A phenylalanine on one of the target's helices lay within a largely helical site, among hydrophobic side chains interspersed with histidines and asparagines. The target was a CZB domain-containing protein from Aliarcobacter butzleri, possibly a single domain of it, and the binder was a 66-residue minibinder.

Target sequence: STIDDCKSCNVGKWMISCENNNEIFVKNEKWKLLKQTHKDVHQKMQEYITQNANKIENKILRQIASQIEDATMKFFDSLNDILYLESKNKK

Starting binder: DDDVERLVFVEPARDADGRPTLIVYHRSRDDDGAPAVEELSLAEFSRRYPRYRSLVRAARRLFRRR

Folding the sequences together gives this model.
């Protein structure tokens, strides 16, 4: 089983739209961080799915799960940074 | 216990009416290796996952900014 890749999920579609519309905040360094953290969380989820299917021991699965939680928090932090910039650019 | 063993990947989404939701991927006890998936309203997510309540603000902002 797999998870949606980072371009086909709701945030991924929103990010592509922002780039296609040449939004000012996509030029900000925080945009690069958002793209990286979003990609990281999808990659960690895929790693979990793969290793769980391979029956890796629970100790290691818990380590991967902890990494996903950390990546999720970083992703949402970077998302909030962009949404703040977006709100400032809307008059 | 339950929160410690749960895998928490969360994705902002919208339901069929356009209301913001959060899709939660968490650890499943099934053998197929796939995480369990549920889509929750922001209110239900806040109630079920209080330590992650801070994520609700981003989800609300992402889809309210029309």
């Amino acid at each position: 089983s797999t998870i949606d890749d980072c371009k086909s999920c709701n945030v991924g579609k929103w990010m592509i739209s922002c780039e296609n519309n040449n939004e000012i905040f996509v030029k900000n360094e925080k945009w690069k961080l958002l793209k990286q953290t979003h990609k990281d969380v999808h990659q960690k989820m895929q790693e979990y799915i793969t290793q769980n299917a391979n029956k890796i021991e629970n100790k290691i699965l818990r380590q991967i799960a902890s990494q996903i939680e950390d990546a999720t928090m970083k992703f949402f932090d970077s998302l909030n940074d962009i949404l703040y910039l977006e709100s400032k650019n809307k008059k | 216990d339950d929160d410690v063993e749960r895998l928490v990947f969360v994705e902002p989404a919208r339901d069929a009416d356009g209301r913001p939701t959060l899709i939660v991927y968490h650890r499943s006890r099934d053998d197929d290796g796939a995480p369990a998936v549920e889509e929750l309203s922001l209110a239900e997510f806040s109630r079920r996952y209080p330590r992650y309540r801070s994520l609700v603000r981003a989800a609300r902002r992402l889809f309210r900014r029309r």

All structures and outcomes described here were computed, not measured. In the starting model, that phenylalanine, target F76, met V10 and P12 from the binder's first strand and L55 and A58 from its second helix. Binder F9 and Y25 lay against target M45. Each mutant was built from and compared with the reference, the best design up to that point.

## Mutant 1: A58->I

Binder A58, in the second helix, rested against target F76. With A58->I, predicted binding improved, and this mutant became the reference. Isoleucine kept the F76 contact and reached target L79 and N80, while binder A13 gained contact with target N10. Its shape probably suited a partly hydrophobic space that alanine had left unfilled.

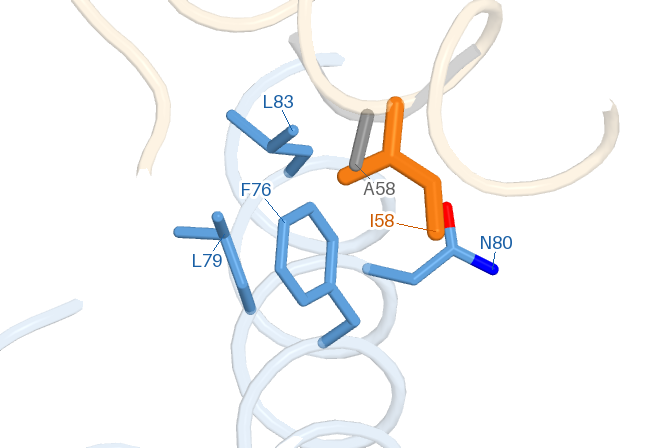
A58->I is shown near target F76, L79, N80 and L83, with the old side chain in gray, the new one in orange and the target's residues in blue. Here and below, any dashes link polar atoms that lie close in one sampled model; a bond that most other predictions lack is treated as absent in the text.

## Mutant 2: I58->L

Binder I58 contacted target F76, L79 and N80. Against the reference, I58->L was predicted to be much weaker, and isoleucine stayed. Leucine met the same residues, and binder R65 gained a salt bridge to target E86, so the contacts did not explain the loss. Leucine branches one carbon farther from the backbone than isoleucine, which may have changed the fit.

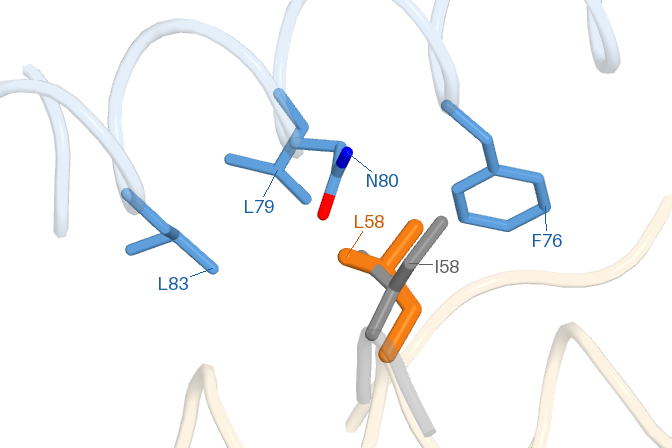
I58->L is shown beside target F76, L79, N80 and L83.

## Mutant 3: Y25->Q + S28->T + Y52->R + F63->L

Binder Y25, in the second strand, lay against target I3 and M45, and loop residue S28 grazed target Y48 and N52. Binder Y52, also in a loop, hydrogen-bonded to target E69 and contacted M73, while F63 in the second helix met target W14. Together, the substitutions greatly weakened predicted binding and were discarded. The mutant could not be placed reliably on the target. Losing three aromatic rings may have removed too much packing surface, although no substitution could be singled out.

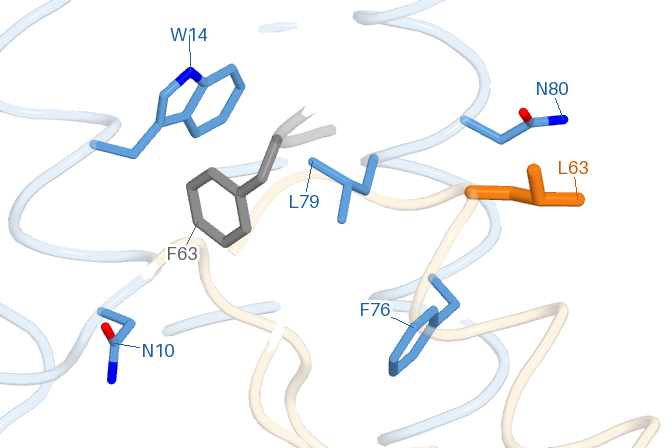
F63->L is shown near target N10, W14 and F76, with the mutant laid onto the reference pose.

## Mutant 4: S28->T

Binder S28 made only glancing contact with target Y48 and N52. The binder with S28->T alone roughly matched the reference in predicted binding and did not replace it. Threonine had no consistent target contact, suggesting that the previous mutant's loss involved its other substitutions.

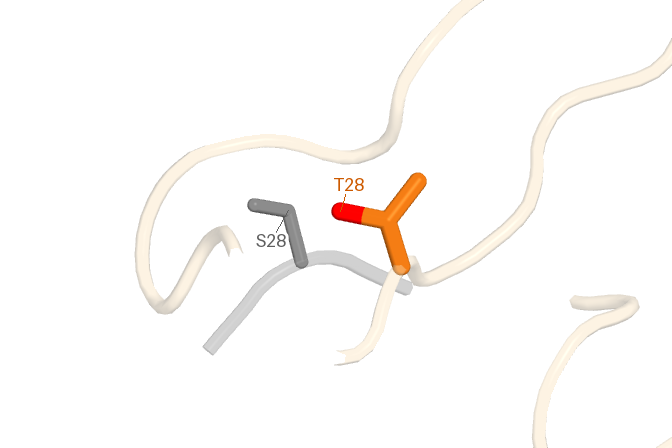
S28->T is shown with the old binder laid onto the new pose and no target residue close enough to draw.

## Mutant 5: L22->Q

Binder L22, in the second strand, only brushed target F76. With L22->Q, predicted binding weakened sharply, and leucine was retained. Glutamine made no persistent target contact, a small difference for so large an effect. Leucine may instead have supported the binder's own hydrophobic core, where a polar amide would be poorly accommodated.

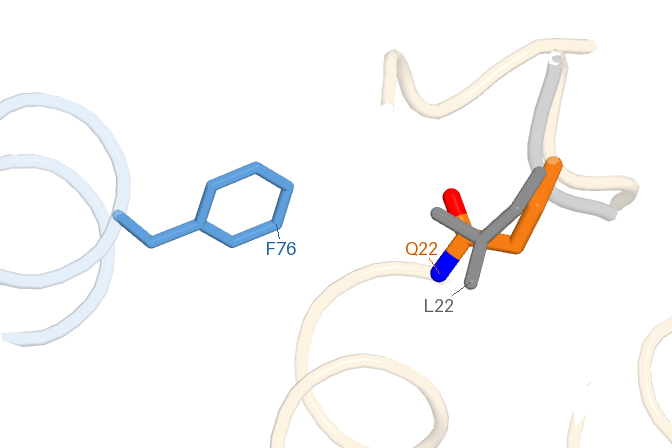
L22->Q is shown with target F76.

## Mutant 6: A13->V + Y25->D + L55->Q + R66->K

On the binder's strands, A13 touched target N10, and Y25 touched target I3 and M45. Binder L55 lay against target M73 and F76, and the terminal R66 grazed target W14. Relative to the reference, the combination was computed to be far weaker and was dropped.

Binder V13 still met target N10, Q55 kept only target F76, and K66 had no stable partner. D25 scarcely reached target I3 and M45, and binder F9, P35 and L62 lost some packing, although E11 and R65 gained contacts. Replacing an aromatic ring with a short, charged side chain beside hydrophobic residues was a plausible cause, but was not tested alone.

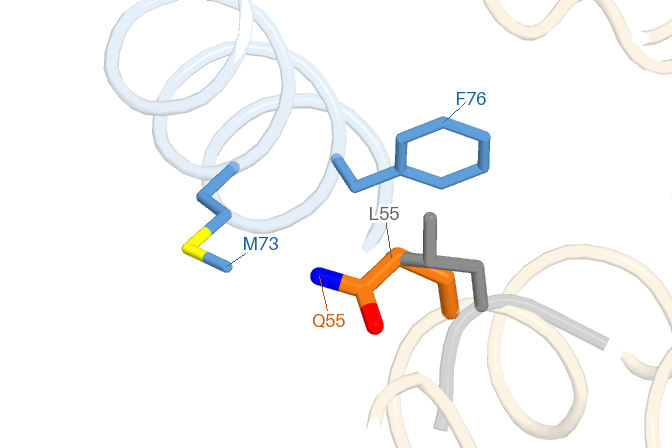
L55->Q is shown beside target M73 and F76.

## Mutant 7: R27->G + R51->L + I58->L + R61->K

In the binder's loops, R27 lay against target Y48 and R62, and R51 formed a salt bridge with target E69. In the second helix, I58 met target F76, L79 and N80, while R61 contacted target L83 and hydrogen-bonded to its backbone. The set severely weakened modelled binding and was not kept. No dependable bound arrangement emerged. I58->L had been damaging alone, and removing the charge at binder position 51 may have added to the cost.

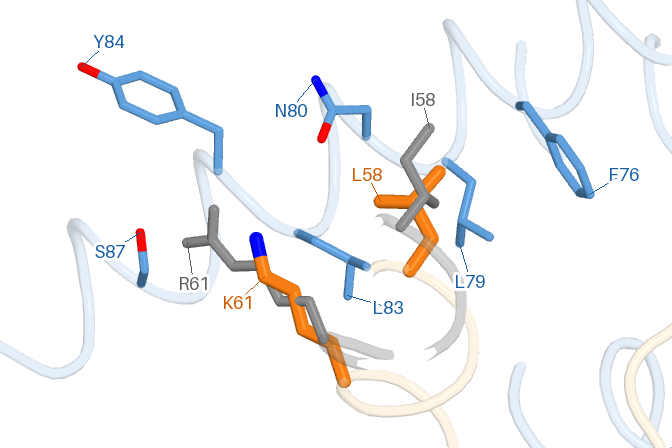
I58->L + R61->K is shown with target F76, L79, N80, L83, Y84 and S87.

## Mutant 8: L55->Q

Binder L55, in the second helix, contacted target M73 and F76. The binder with L55->Q alone was predicted to outbind the reference and took its place. Glutamine stayed against target F76, but neither it nor binder Y52 now packed against target M73. Binder E11 gained contact with target V11 and a hydrogen bond to H38, and the backbone of binder R14 bonded to target N10.

The benefit may therefore have come from a small shift that seated the first strand better. In mutant 6, the accompanying substitutions had apparently masked it.

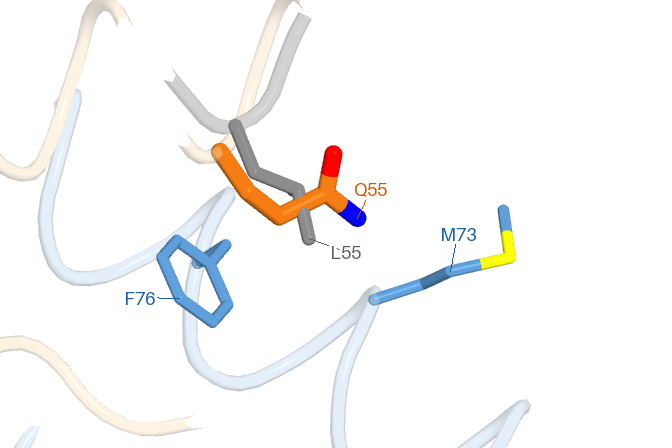
L55->Q is shown with target M73 and F76.

## Mutant 9: V10->P

Binder V10, in the first strand, lay against target F76. With V10->P, predicted binding weakened, and valine stayed. Proline met target T72 instead. Binder V4 and L7 gained contacts, but V8 lost target M45 and I68, and E11 lost target V11. Proline restricts the backbone and lacks an amide hydrogen, so it probably distorted the strand.

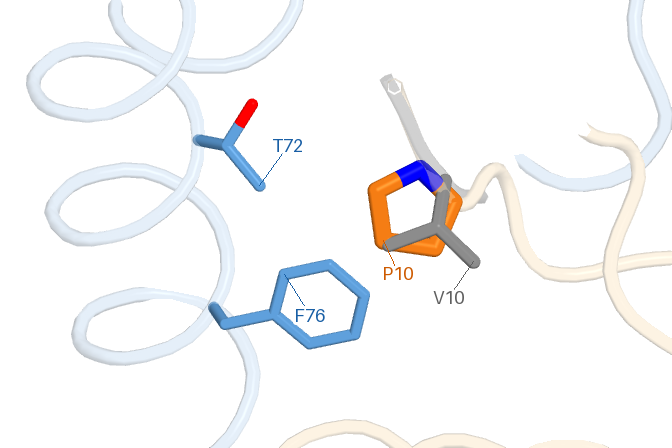
V10->P is shown near target T72 and F76.

## Mutant 10: D31->E + D32->T + R61->Y + F63->V

In a binder loop, D31 grazed target K55, and D32 grazed target S1 and A53. Binder R61 hydrogen-bonded to target N80 and lay against L83, while binder F63 met target N10 and W14. Compared with the reference, this mutant was predicted to be much weaker and was set aside. Its position on the target was too uncertain to assign contacts. The helix substitutions seemed the likelier cause, since they replaced the more closely engaged residues.

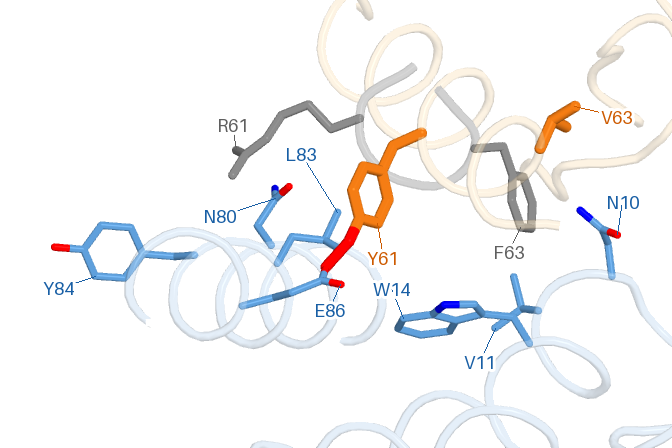
R61->Y + F63->V is shown with target residues including N10, W14, N80 and L83.

## Mutant 11: L7->W

Binder L7, in the loop before the first strand, had no consistent target contact. L7->W weakened predicted binding and was not adopted. Tryptophan only skimmed target E69 and T72, so its large ring found little to pack against. The contacts gave no clear reason for the decline.

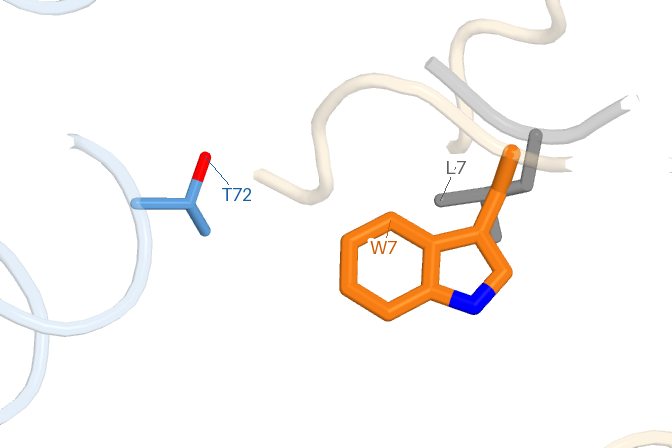
L7->W is shown beside target T72.

## Mutant 12: G33->D

Binder G33 sat in a loop, lightly touching target I49, N52 and A53. The binder with G33->D was computed to bind about as well as the reference, which was retained. Aspartate made the same marginal contacts, and binder R61 gained hydrogen bonds to target S87 and the L83 backbone. This edge of the interface appeared to tolerate a charge without rewarding it.

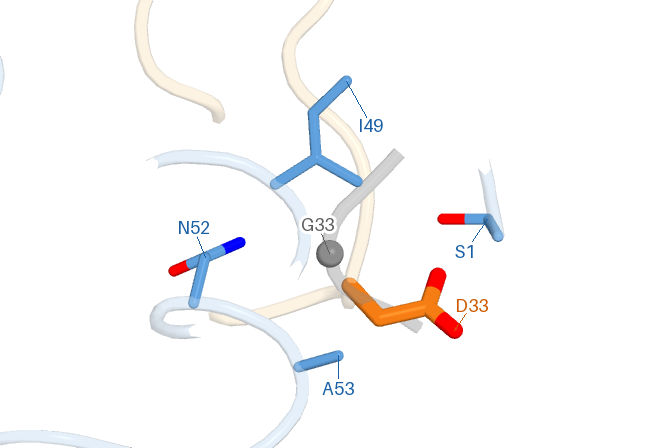
G33->D is shown with target S1, I49, N52 and A53.

## Mutant 13: D3->E

Binder D3, near the amino terminus, had no stable partner on the target. With D3->E, predicted binding held steady, and the reference stood. Glutamate also made no lasting contact, consistent with a conservative change outside the interface.

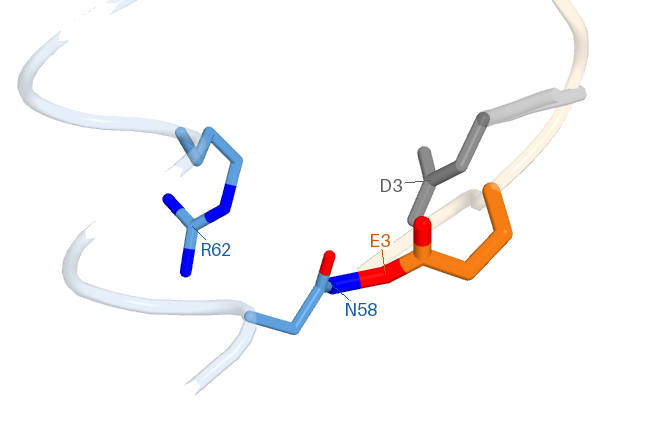
D3->E is shown with target N58 and R62.

## Mutant 14: V8->I + R14->I + A34->E + E39->N

In the binder's first strand, V8 contacted target M45, Y48 and I68, and the R14 backbone hydrogen-bonded to target N10. Binder loop residue A34 grazed target S1, while E39 in the third strand had no regular target contact. Against the reference, the combination was predicted to be stronger, and all four substitutions were carried forward.

Binder I8 met the same hydrophobic patch with a larger side chain. I14 kept the backbone bond and added packing against target N10, E34 lay against target S1 and bonded to its backbone, and N39 remained unengaged. Binder E11 also gained contact with target H42 and F75, and P35 exchanged target I49 for Y48. Closer packing along the strand and the new loop bond may both have helped, but their contributions were not separated.

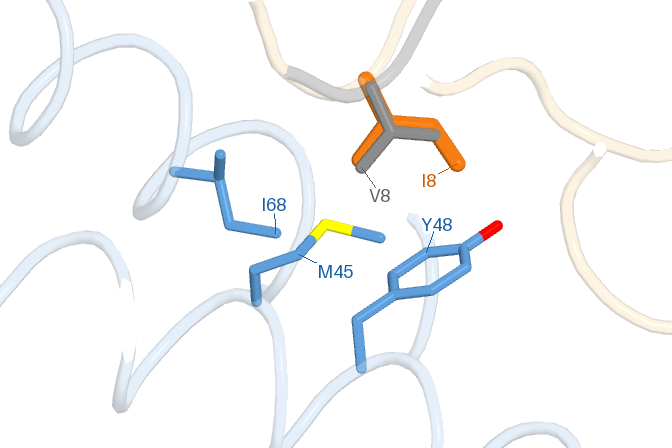
V8->I is shown beside target M45, Y48 and I68.

## Mutant 15: I58->G

Binder I58 still rested against target F76, L79 and N80. I58->G greatly weakened predicted binding and was rejected. Glycine made only a backbone hydrogen bond to target N80, which also bonded to binder S54. Farther away, binder E11 lost packing against target V11 and H42 and its bond to H38. Removing the side chain probably left a gap and loosened the helix, costs that the new polar contacts did not offset.

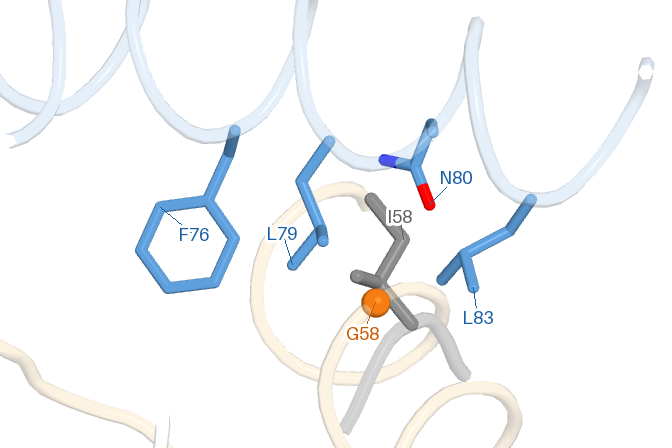
I58->G is shown with target F76, L79, N80 and L83.

## Mutant 16: Q55->M

Binder Q55 lay against target F76. The binder with Q55->M approximately matched the reference in modelled binding, so glutamine stayed. Methionine touched both target M73 and F76, as leucine had, and binder F63 gained contact with target V11. Touching M73 thus seemed neither necessary nor harmful. Glutamine and methionine may both have suited the position through a flexibility and reach that leucine lacked.

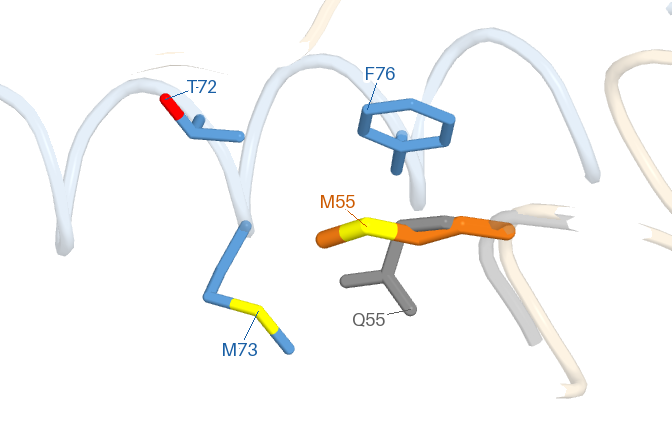
Q55->M is shown near target T72, M73 and F76.

## Mutant 17: V10->M

In this reference, binder V10 only brushed target T72 and F76. With V10->M, predicted binding was essentially unchanged, and the substitution was not kept. Methionine settled against target F76, but binder E11 lost packing against target V11, H42 and F75. The gain and the neighboring losses may have cancelled.

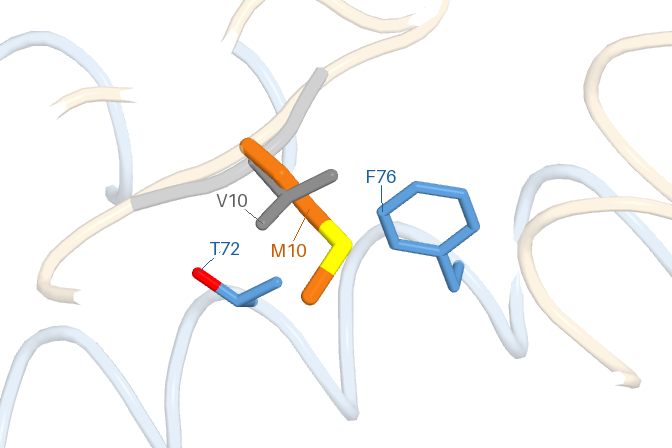
V10->M is shown beside target T72 and F76.

## Mutant 18: F9->W + E34->N + R57->E + R66->E

Binder F9, in the first strand, contacted target I3, V41, M45 and I68, and E34 bonded to target S1. Binder R57, in the second helix, grazed target N80, while R66 lay near the like charge of target K90. Relative to the reference, the set was predicted to be weaker and was discarded.

Tryptophan additionally reached target H42 and T72, but binder E11 lost contact with target F75. Binder N34 gave up the S1 bond and only skimmed target N52, and neither new glutamate engaged the target consistently. The lost bond or crowding by tryptophan may have outweighed any relief of charge repulsion.

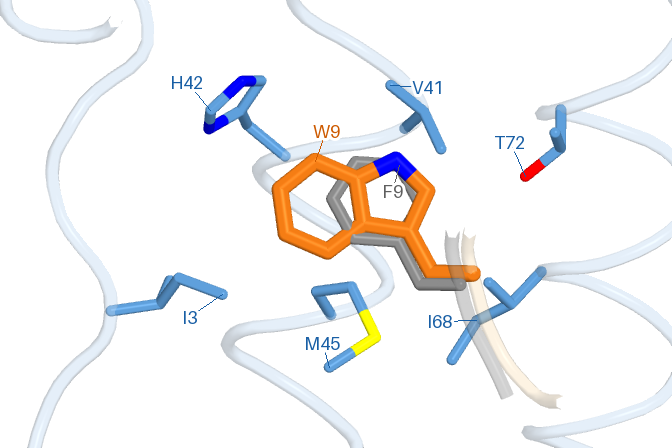
F9->W is shown among target I3, V41, H42, M45, I68 and T72.

## Mutant 19: F9->W + R27->L + R57->Y + I58->M

Binder F9 sat among target I3, V41, M45 and I68, and loop residue R27 met target Y48. Binder R57 lightly touched target N80, and I58 contacted target F76, L79 and N80. These substitutions sharply weakened predicted binding, leaving the reference in place.

Binder W9 gained target H42 but lost I68, L27 added target A65, M58 added target L83, and Y57 had no stable contact. Binder R6 and I8 formed new polar interactions, while I8 and E11 lost packing. A poorer fit at binder positions 9 or 58 was plausible, although neither substitution was tested alone.

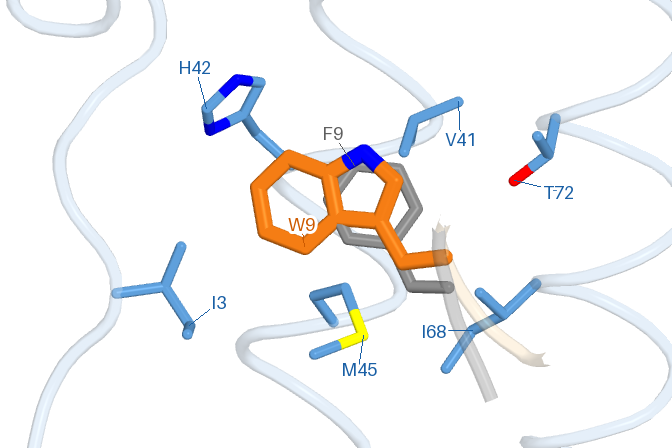
F9->W is shown with target I3, V41, H42, M45, I68 and T72.

## Final design and the target's preferences

Mutant 14 was the best design overall and was predicted to bind far better than the starting binder. It carried V8->I + R14->I + A34->E + E39->N + L55->Q + A58->I, and its interface was modelled with confidence.

Final binder: DDDVERLIFVEPAIDADGRPTLIVYHRSRDDDGEPAVENLSLAEFSRRYPRYRSQVRIARRLFRRR

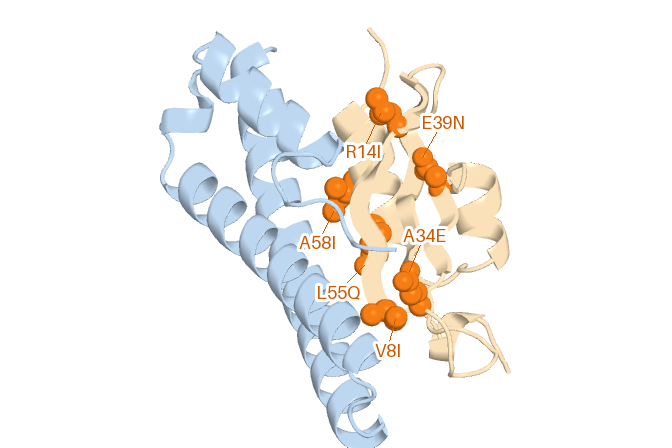
The whole final complex is shown with the target in pale blue, the binder in pale orange and the side chains that differ from the start as orange spheres.

The predictions favored closely fitting side chains around target F76. The clearest preference was for isoleucine at binder position 58, which spanned target F76, L79 and N80 and surpassed alanine, leucine and glycine. At binder position 55, glutamine was preferred to leucine, and methionine did about as well as glutamine. Farther along that helix, R61 met target L83, L62 covered target W14, L79 and L83, and F63 met target N10 and W14.

The binder's strands carried much of the remaining interface. The favored design placed hydrophobic or aromatic residues, I8, F9 and Y25, around target M45, and P12 against target V11, F75 and F76. Hydrogen bonds joined binder E11 to target H38 and H42, the I14 backbone to target N10, and loop residue E34 to the backbone of target S1. Support for these residues came from modelled contacts and combined substitutions, so their individual importance remained uncertain.

The predictions disfavored proline at binder position 10, tryptophan at 7 and glutamine in place of L22, as well as every combination that replaced F9, Y25 or F63. The single substitutions at peripheral binder positions 3, 28 and 33 made little difference. Overall, predicted binding appeared to depend more on side-chain shape and an intact binder fold than on reaching additional target residues.